Student: What is the target?

Tutor: Acetone carboxylase from Planosporangium, possibly just one domain of it. The site combines a cysteine-containing loop with a short helical stretch.

Student: Here is the target sequence: MLIKTTSCDVGVRIDLSCDSCDLLFLPRPSTPQVLSAVWKAAAARGWKATEPGPRGRHYCPACADLLAGGRVAEVVEPEAYPRKSA

And the starting nanobody: QVQLQESGGGLVQAGGSLRLSCAASGTISSILGMGWYRQAPGKERELVAGIFRNGYEEYADSVKGRFTISRDNAKNTVYLQMNSLKPEDTAVYYCAVPELLSAPYFEYKFYWGQGTQVTVSS

Computed backbone of the complex, before any changes:
Amino acid sequence: MLIKTTSCDVGVRIDLSCDSCDLLFLPRPSTPQVLSAVWKAAAARGWKATEPGPRGRHYCPACADLLAGGRVAEVVEPEAYPRKSA
Amino acid sequence: QVQLQESGGGLVQAGGSLRLSCAASGTISSILGMGWYRQAPGKERELVAGIFRNGYEEYADSVKGRFTISRDNAKNTVYLQMNSLKPEDTAVYYCAVPELLSAPYFEYKFYWGQGTQVTVSS
């Protein structure tokens, strides 16, 4: 779920959550508060969507992999924080 | 760690029913969902049905209207009710779960059951 909220108290806020497990995507503070920028950051981290933009369903990497049949996620990757940004 | 135990497979005539169970134990609070998969000889493993932590359900088109996934959170068990079984449903059925290892880094690991055979005779 990718949602833009505008409020007098907090201004513009972009929220991304997994439509199947509710896991939140937490963008870095340097990420602009616009839909395309937040999604680009999430997609670089393996998030998937059924269609471009806010209308489709959005899935965290684990749930996307479960829906795709679990073909590539059985291997535990030894990841410290990524050495390369996407 | 998550351990999975499948049960409920067997031999059944076409048109019959079976109920599969998958019981999870271990670090179950970190499980994001549970899926049933099947693999027939000479075919790739495919998702049959999934039930996710927030209650979202997904089904393969070939089983919609015949199979129902459900969950008992008190027992940490997921069920697959299979009705109107066809010979094409013959496969080894596996349950699998993704365990969340790190929320900030979106790290996860899949755990697979041993599999249970379902054979549908004509």

Tutor: Numbering is sequential along each chain, not by an antibody scheme. Every structure and effect here comes from prediction, with no lab measurement.

Student: What does E58Y/F110K do to the nanobody?

Tutor: Glu58 in CDR2 rests on the target's Leu67, and Phe110 in CDR3 on its Asp65, Leu66 and Gly70. The pair is predicted to improve binding and becomes the working design. Tyr58 keeps Leu67 and adds a backbone hydrogen bond to Gly70, while Lys110 forms a salt bridge with Asp65. Either the ring's reach or the charge pairing could be responsible.

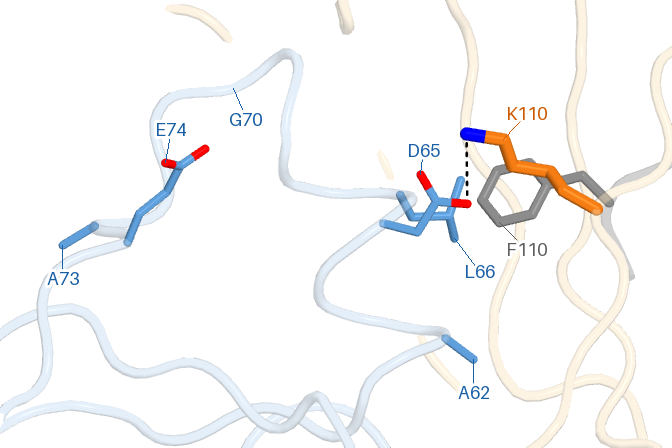
F110K near target Asp65, Leu66 and Gly70, with the old side chain gray, the new orange and target residues blue. In every panel, a dashed line is a polar contact in that particular model; a bond that most other predictions lack is treated as absent in the text.

Student: What about F106Q?

Tutor: Phe106 in CDR3 lies against the target's Leu23, Phe25, Arg45, Trp47 and Pro61. Predicted binding is essentially unchanged, so the working design stays. Gln106 touches only Trp47 and Pro61, but hydrogen-bonds to Trp47, which may offset the lost packing.

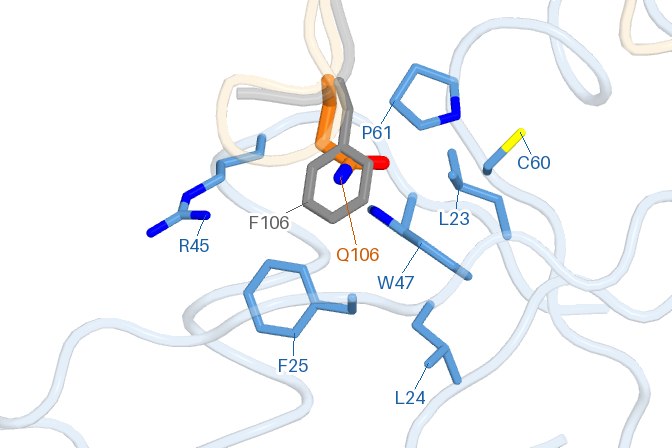
F106Q near target Trp47 and Pro61, with the old binder superimposed on the new pose.

Student: And N54K/Y108H?

Tutor: Asn54 in CDR2 hydrogen-bonds to the target's Asp22 and the backbone of Asp19 and Ser20. Tyr108 in CDR3 covers target Pro61 and Ala62 and hydrogen-bonds to Asp65. The modelled interaction gets much weaker, and the variant is dropped. No reliable pose emerges. Lysine may be too long for that loop, or histidine too short to reach Asp65.

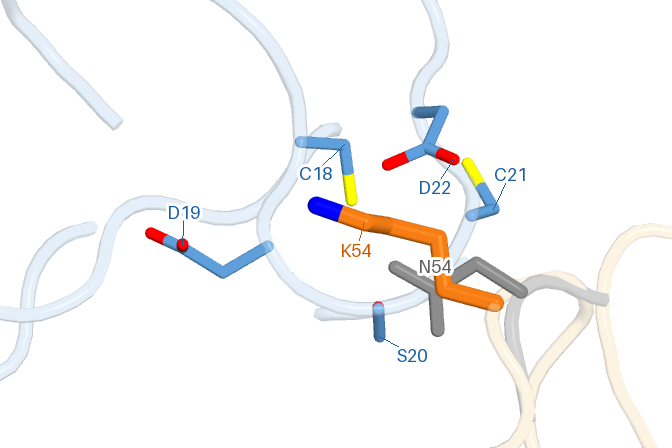
N54K beside target Asp19 through Asp22, placed on the earlier pose.

Student: F52Y just adds a hydroxyl. What happens?

Tutor: Phe52 in CDR2 nestles among the target's Ser20, Cys63, Leu66 and Leu67. The change is predicted to diminish binding sharply and is rejected. Tyr52 keeps those neighbors, although the nanobody's framework Leu47 loses target Gly69 and Gly70. The contacts explain little; perhaps the hydroxyl is costly to bury in this largely nonpolar spot.

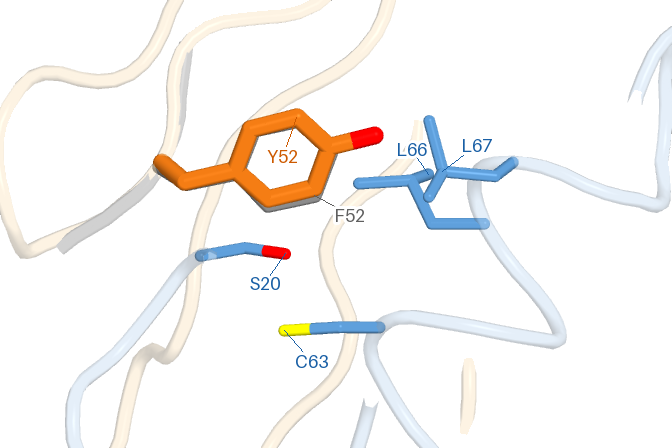
F52Y among target Ser20, Cys63, Leu66 and Leu67.

Student: How does P98A fare?

Tutor: Pro98 in CDR3 touches the target's Ala62 and Leu66. The change is computed to be favorable and joins the working design. Ala98 retains only Leu66, so added contact is not the reason. Removing proline's ring may let the loop settle more comfortably.

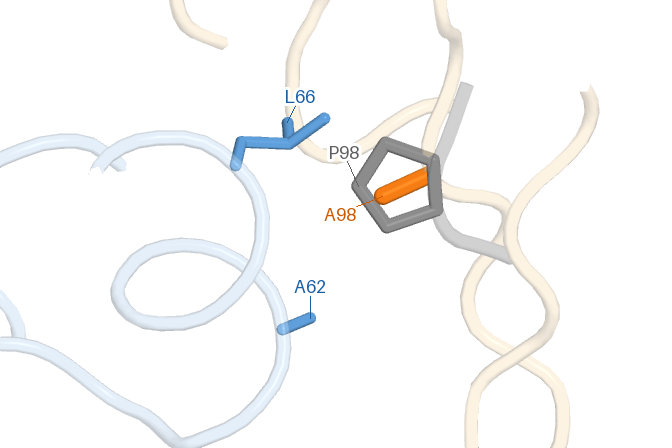
P98A beside target Ala62 and Leu66.

Student: What does R53W/N54Y do?

Tutor: Arg53 in CDR2 hydrogen-bonds to the backbone of target Ser20 and Cys21, while Asn54 grips the same loop. The predicted effect is strongly negative, so neither change is kept. The variant cannot be placed with confidence. Adjacent bulky rings plausibly crowd this turn and disrupt its hydrogen bonds.

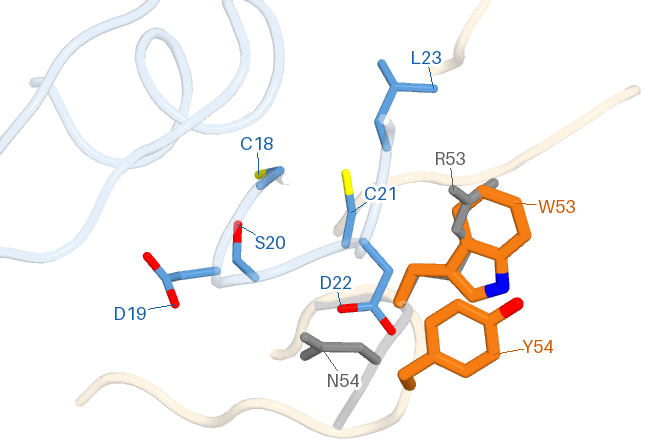
R53W/N54Y beside target Cys18 through Leu23, placed on the earlier pose.

Student: And Y56N/F106K?

Tutor: Tyr56 in CDR2 leans on the target's Ser20, and Phe106 occupies the patch around its Trp47. The pair is predicted to impair binding and is set aside. Asn56 hydrogen-bonds to the backbone of target Asp19, but Lys106 finds no lasting contact. A positive charge may suit that mostly hydrophobic patch poorly, especially near Arg45, though the change at 56 could contribute.

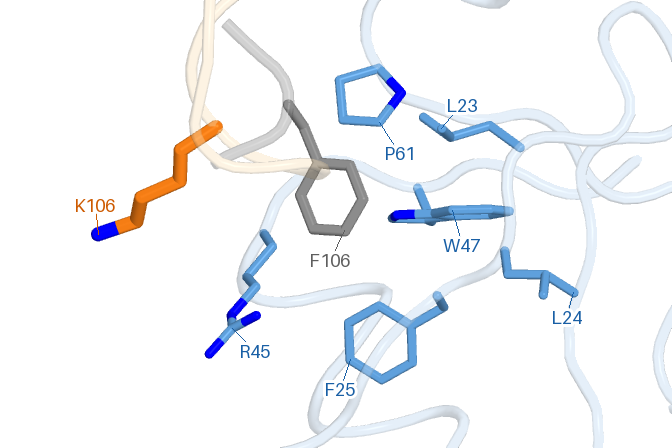
F106K near target Leu23, Phe25, Arg45 and Trp47.

Student: What about F52V/Y56L?

Tutor: Phe52 spans the target's Ser20 and its helical Cys63, Leu66 and Leu67; Tyr56 touches just Ser20. The pair is computed to be highly unfavorable and is discarded. There is no dependable pose to inspect. I suspect valine is too small to bridge loop and helix, but the effects cannot be separated.

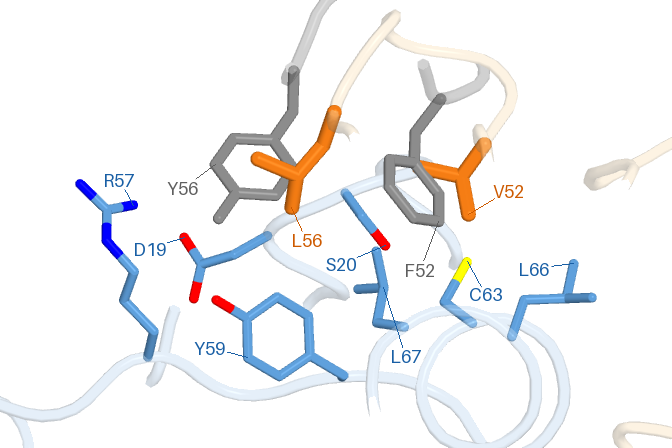
F52V/Y56L with target Ser20, Cys63, Leu66 and Leu67.

Student: How about R53H/F106I?

Tutor: Arg53 holds the target's Ser20 and Cys21, and Phe106 covers the Trp47 patch. The predicted effect is neutral, and the working design stands. His53 keeps the backbone-to-backbone bond with Ser20, which needs no particular side chain. Ile106 packs against target Leu23, Trp47, Cys60 and Pro61, apparently an adequate substitute for the ring.

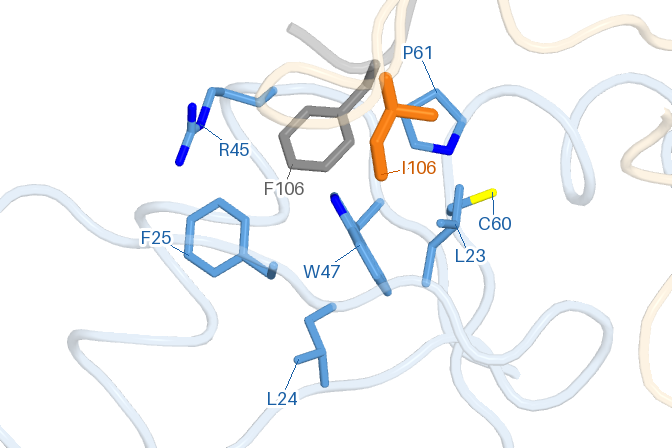
F106I among target Leu23, Trp47, Cys60 and Pro61.

Student: What happens with A98G/F106G?

Tutor: Ala98 sits against the target's Leu66, and Phe106 against Trp47 and its neighbors. The modelled interaction gets weaker, so both residues stay as they are. Gly98 only grazes Leu66, and Gly106 hardly reaches target Leu23 and Pro61. Lost packing and a floppier CDR3 are both plausible causes.

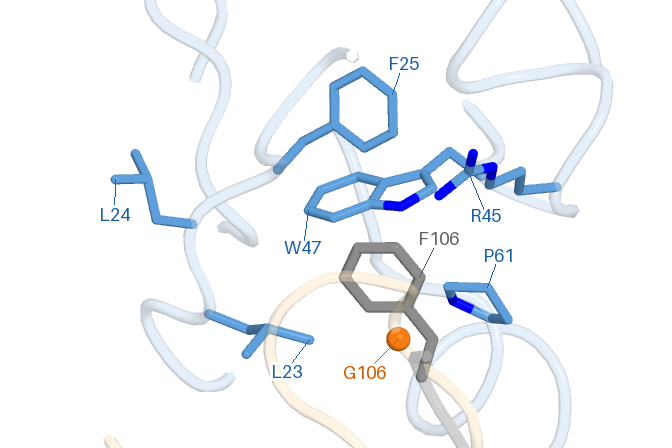
F106G near target Leu23, Trp47 and Pro61.

Student: And Y56T alone?

Tutor: Tyr56's steady partner is the target's Ser20. Predicted binding holds about level, and the change is not adopted. Thr56 keeps Ser20 and hydrogen-bonds to the backbone of target Asp19. The ring seems dispensable, which points toward positions 106 and 52 in the earlier pairs, without proving it.

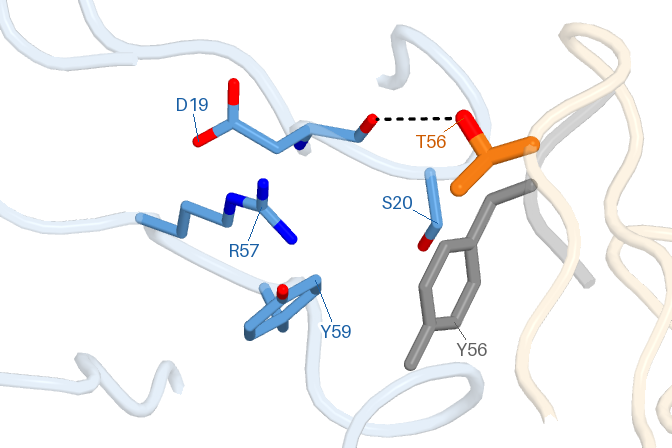
Y56T beside target Asp19 and Ser20.

Student: What does G33N/P104V do?

Tutor: Gly33 in CDR1 brushes the target's Leu66, and Pro104 in CDR3 its Arg45. The predicted effect is negative, and the variant is left behind. Asn33 hydrogen-bonds to the backbone of target Ala62 and packs against Cys63 and Leu66, while Val104 skims Leu26. The pose shifts, however, and the nanobody's framework Tyr37 loses its backbone bond to Leu66. The added side chain at 33 may nudge the helix out of position.

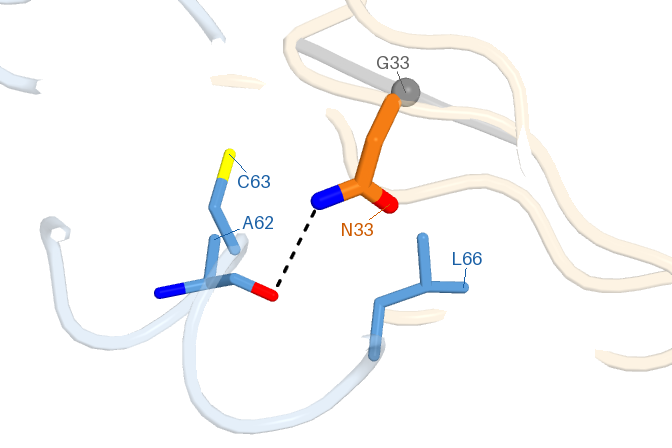
G33N near target Ala62, Cys63 and Leu66, with the old binder superimposed on the new pose.

Student: And E57T/Y58H?

Tutor: Glu57 in CDR2 has no consistent partner. Tyr58 lies on the target's Leu67 and Gly70, and in the working design now hydrogen-bonds to the Arg71 backbone. The modelled interaction is much the same, so nothing is carried forward. Thr57 also stays clear, and His58 keeps only Leu67, suggesting that tyrosine's farther contacts are optional.

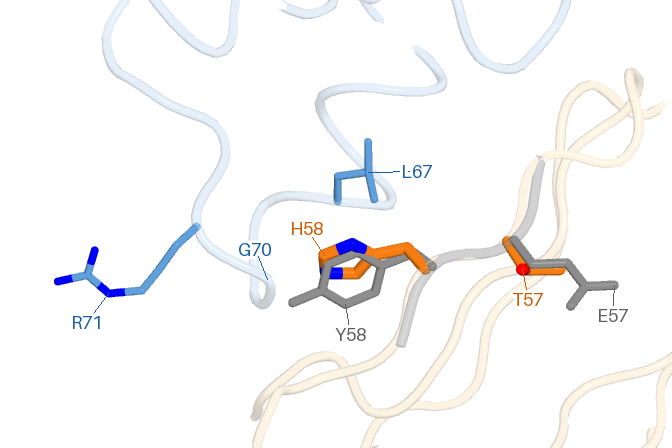
E57T/Y58H near target Leu67, Gly70 and Arg71.

Student: What about Y58D/Y108V?

Tutor: Tyr58 covers the target's Leu67 and Gly70; Tyr108 covers its Pro61 and Ala62 and bonds to Asp65. The pair is predicted to impair binding severely and is dropped. Asp58 gains a salt bridge with target Arg71 and a backbone hydrogen bond to Ala68, but Val108 reaches only Ala62. Losing the hold on Pro61 and Asp65 is a likely cost, although Asp58 may share the blame.

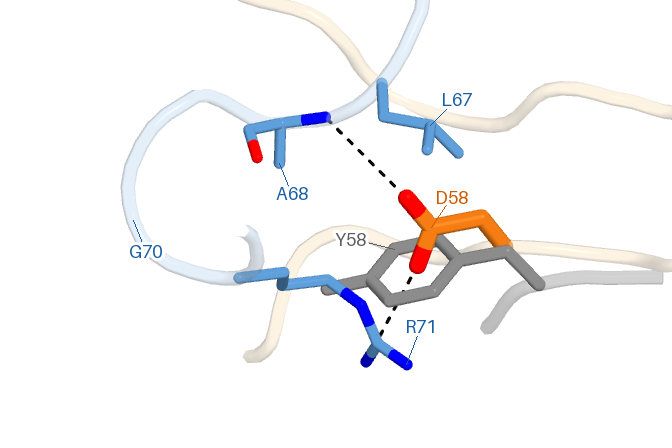
Y58D near target Leu67, Ala68 and Arg71.

Student: How does V97P/Y108I fare?

Tutor: Val97 in CDR3 scarcely meets the target's Leu66, while Tyr108 engages Pro61, Ala62 and Asp65. The predicted effect is steeply negative, and the working design is retained. No trustworthy pose results. Isoleucine cannot supply tyrosine's hydrogen bond, and proline may distort the base of CDR3.

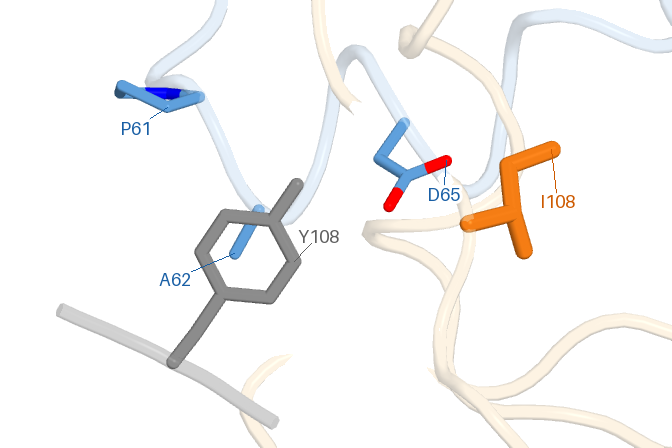
Y108I near target Pro61, Ala62 and Asp65, placed on the earlier pose.

Student: And A103E/F106Q?

Tutor: Ala103 in CDR3 lightly touches the target's Leu23, and Phe106 fills the Trp47 patch. The pair is predicted to boost binding and becomes the working design. Glu103 only grazes target Leu23 and Leu26, while Gln106 packs on Leu23 and hydrogen-bonds to the Leu24 backbone. F106Q alone was neutral before Ala98 came in, so Glu103 or the combination may matter; the contacts don't settle it.

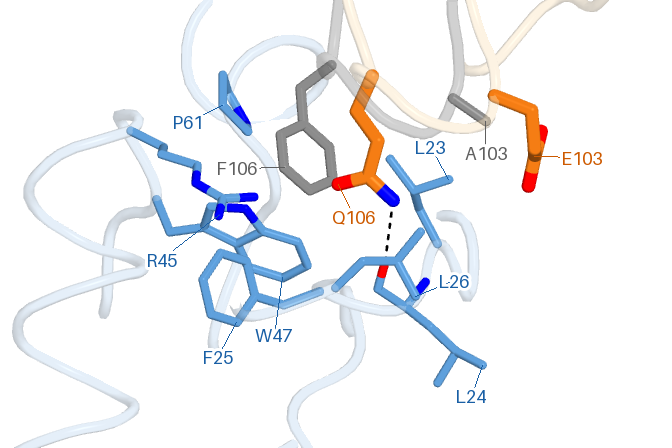
A103E/F106Q near target Leu23, Leu24 and Leu26.

Student: Which design is best overall?

Tutor: That one, carrying E58Y/P98A/A103E/F106Q/F110K: QVQLQESGGGLVQAGGSLRLSCAASGTISSILGMGWYRQAPGKERELVAGIFRNGYEYYADSVKGRFTISRDNAKNTVYLQMNSLKPEDTAVYYCAVAELLSEPYQEYKKYWGQGTQVTVSS

It is predicted to bind far better than the starting nanobody, with moderate confidence in the interface.

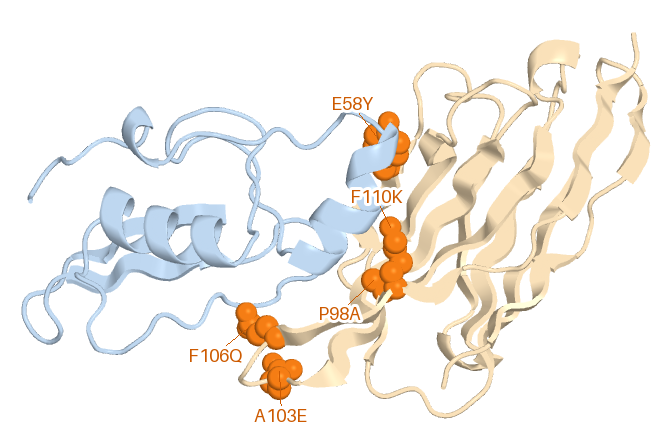
The final complex, target pale blue and binder pale orange, with side chains that differ from the start as orange spheres.

Student: So what does this target want from a binder?

Tutor: The predictions favor phenylalanine at nanobody position 52, bridging the target's Ser20 and Cys63, Leu66 and Leu67. They also favor compact, polar Asn54 on the Asp19 to Asp22 loop, and Tyr108 covering Pro61 and bonding to Asp65. Every variant replacing one of these is predicted to bind far worse, though only position 52 is changed alone.

Around that core, they favor alanine at 98 against target Leu66, and Tyr58 on Leu67 together with Lys110 pairing with Asp65. Framework Tyr37 and Leu47 support the same stretch of the target. Position 106 accepts phenylalanine, isoleucine or glutamine, with glutamine doing best alongside Glu103, and positions 53, 56 and 57 allow some variety.

The predictions argue against a hydroxyl at 52 and, less directly because these changes come in pairs, against shrinking 52 or 108, enlarging 33 or 54, proline at 97, glycine at 98, and lysine or glycine at 106.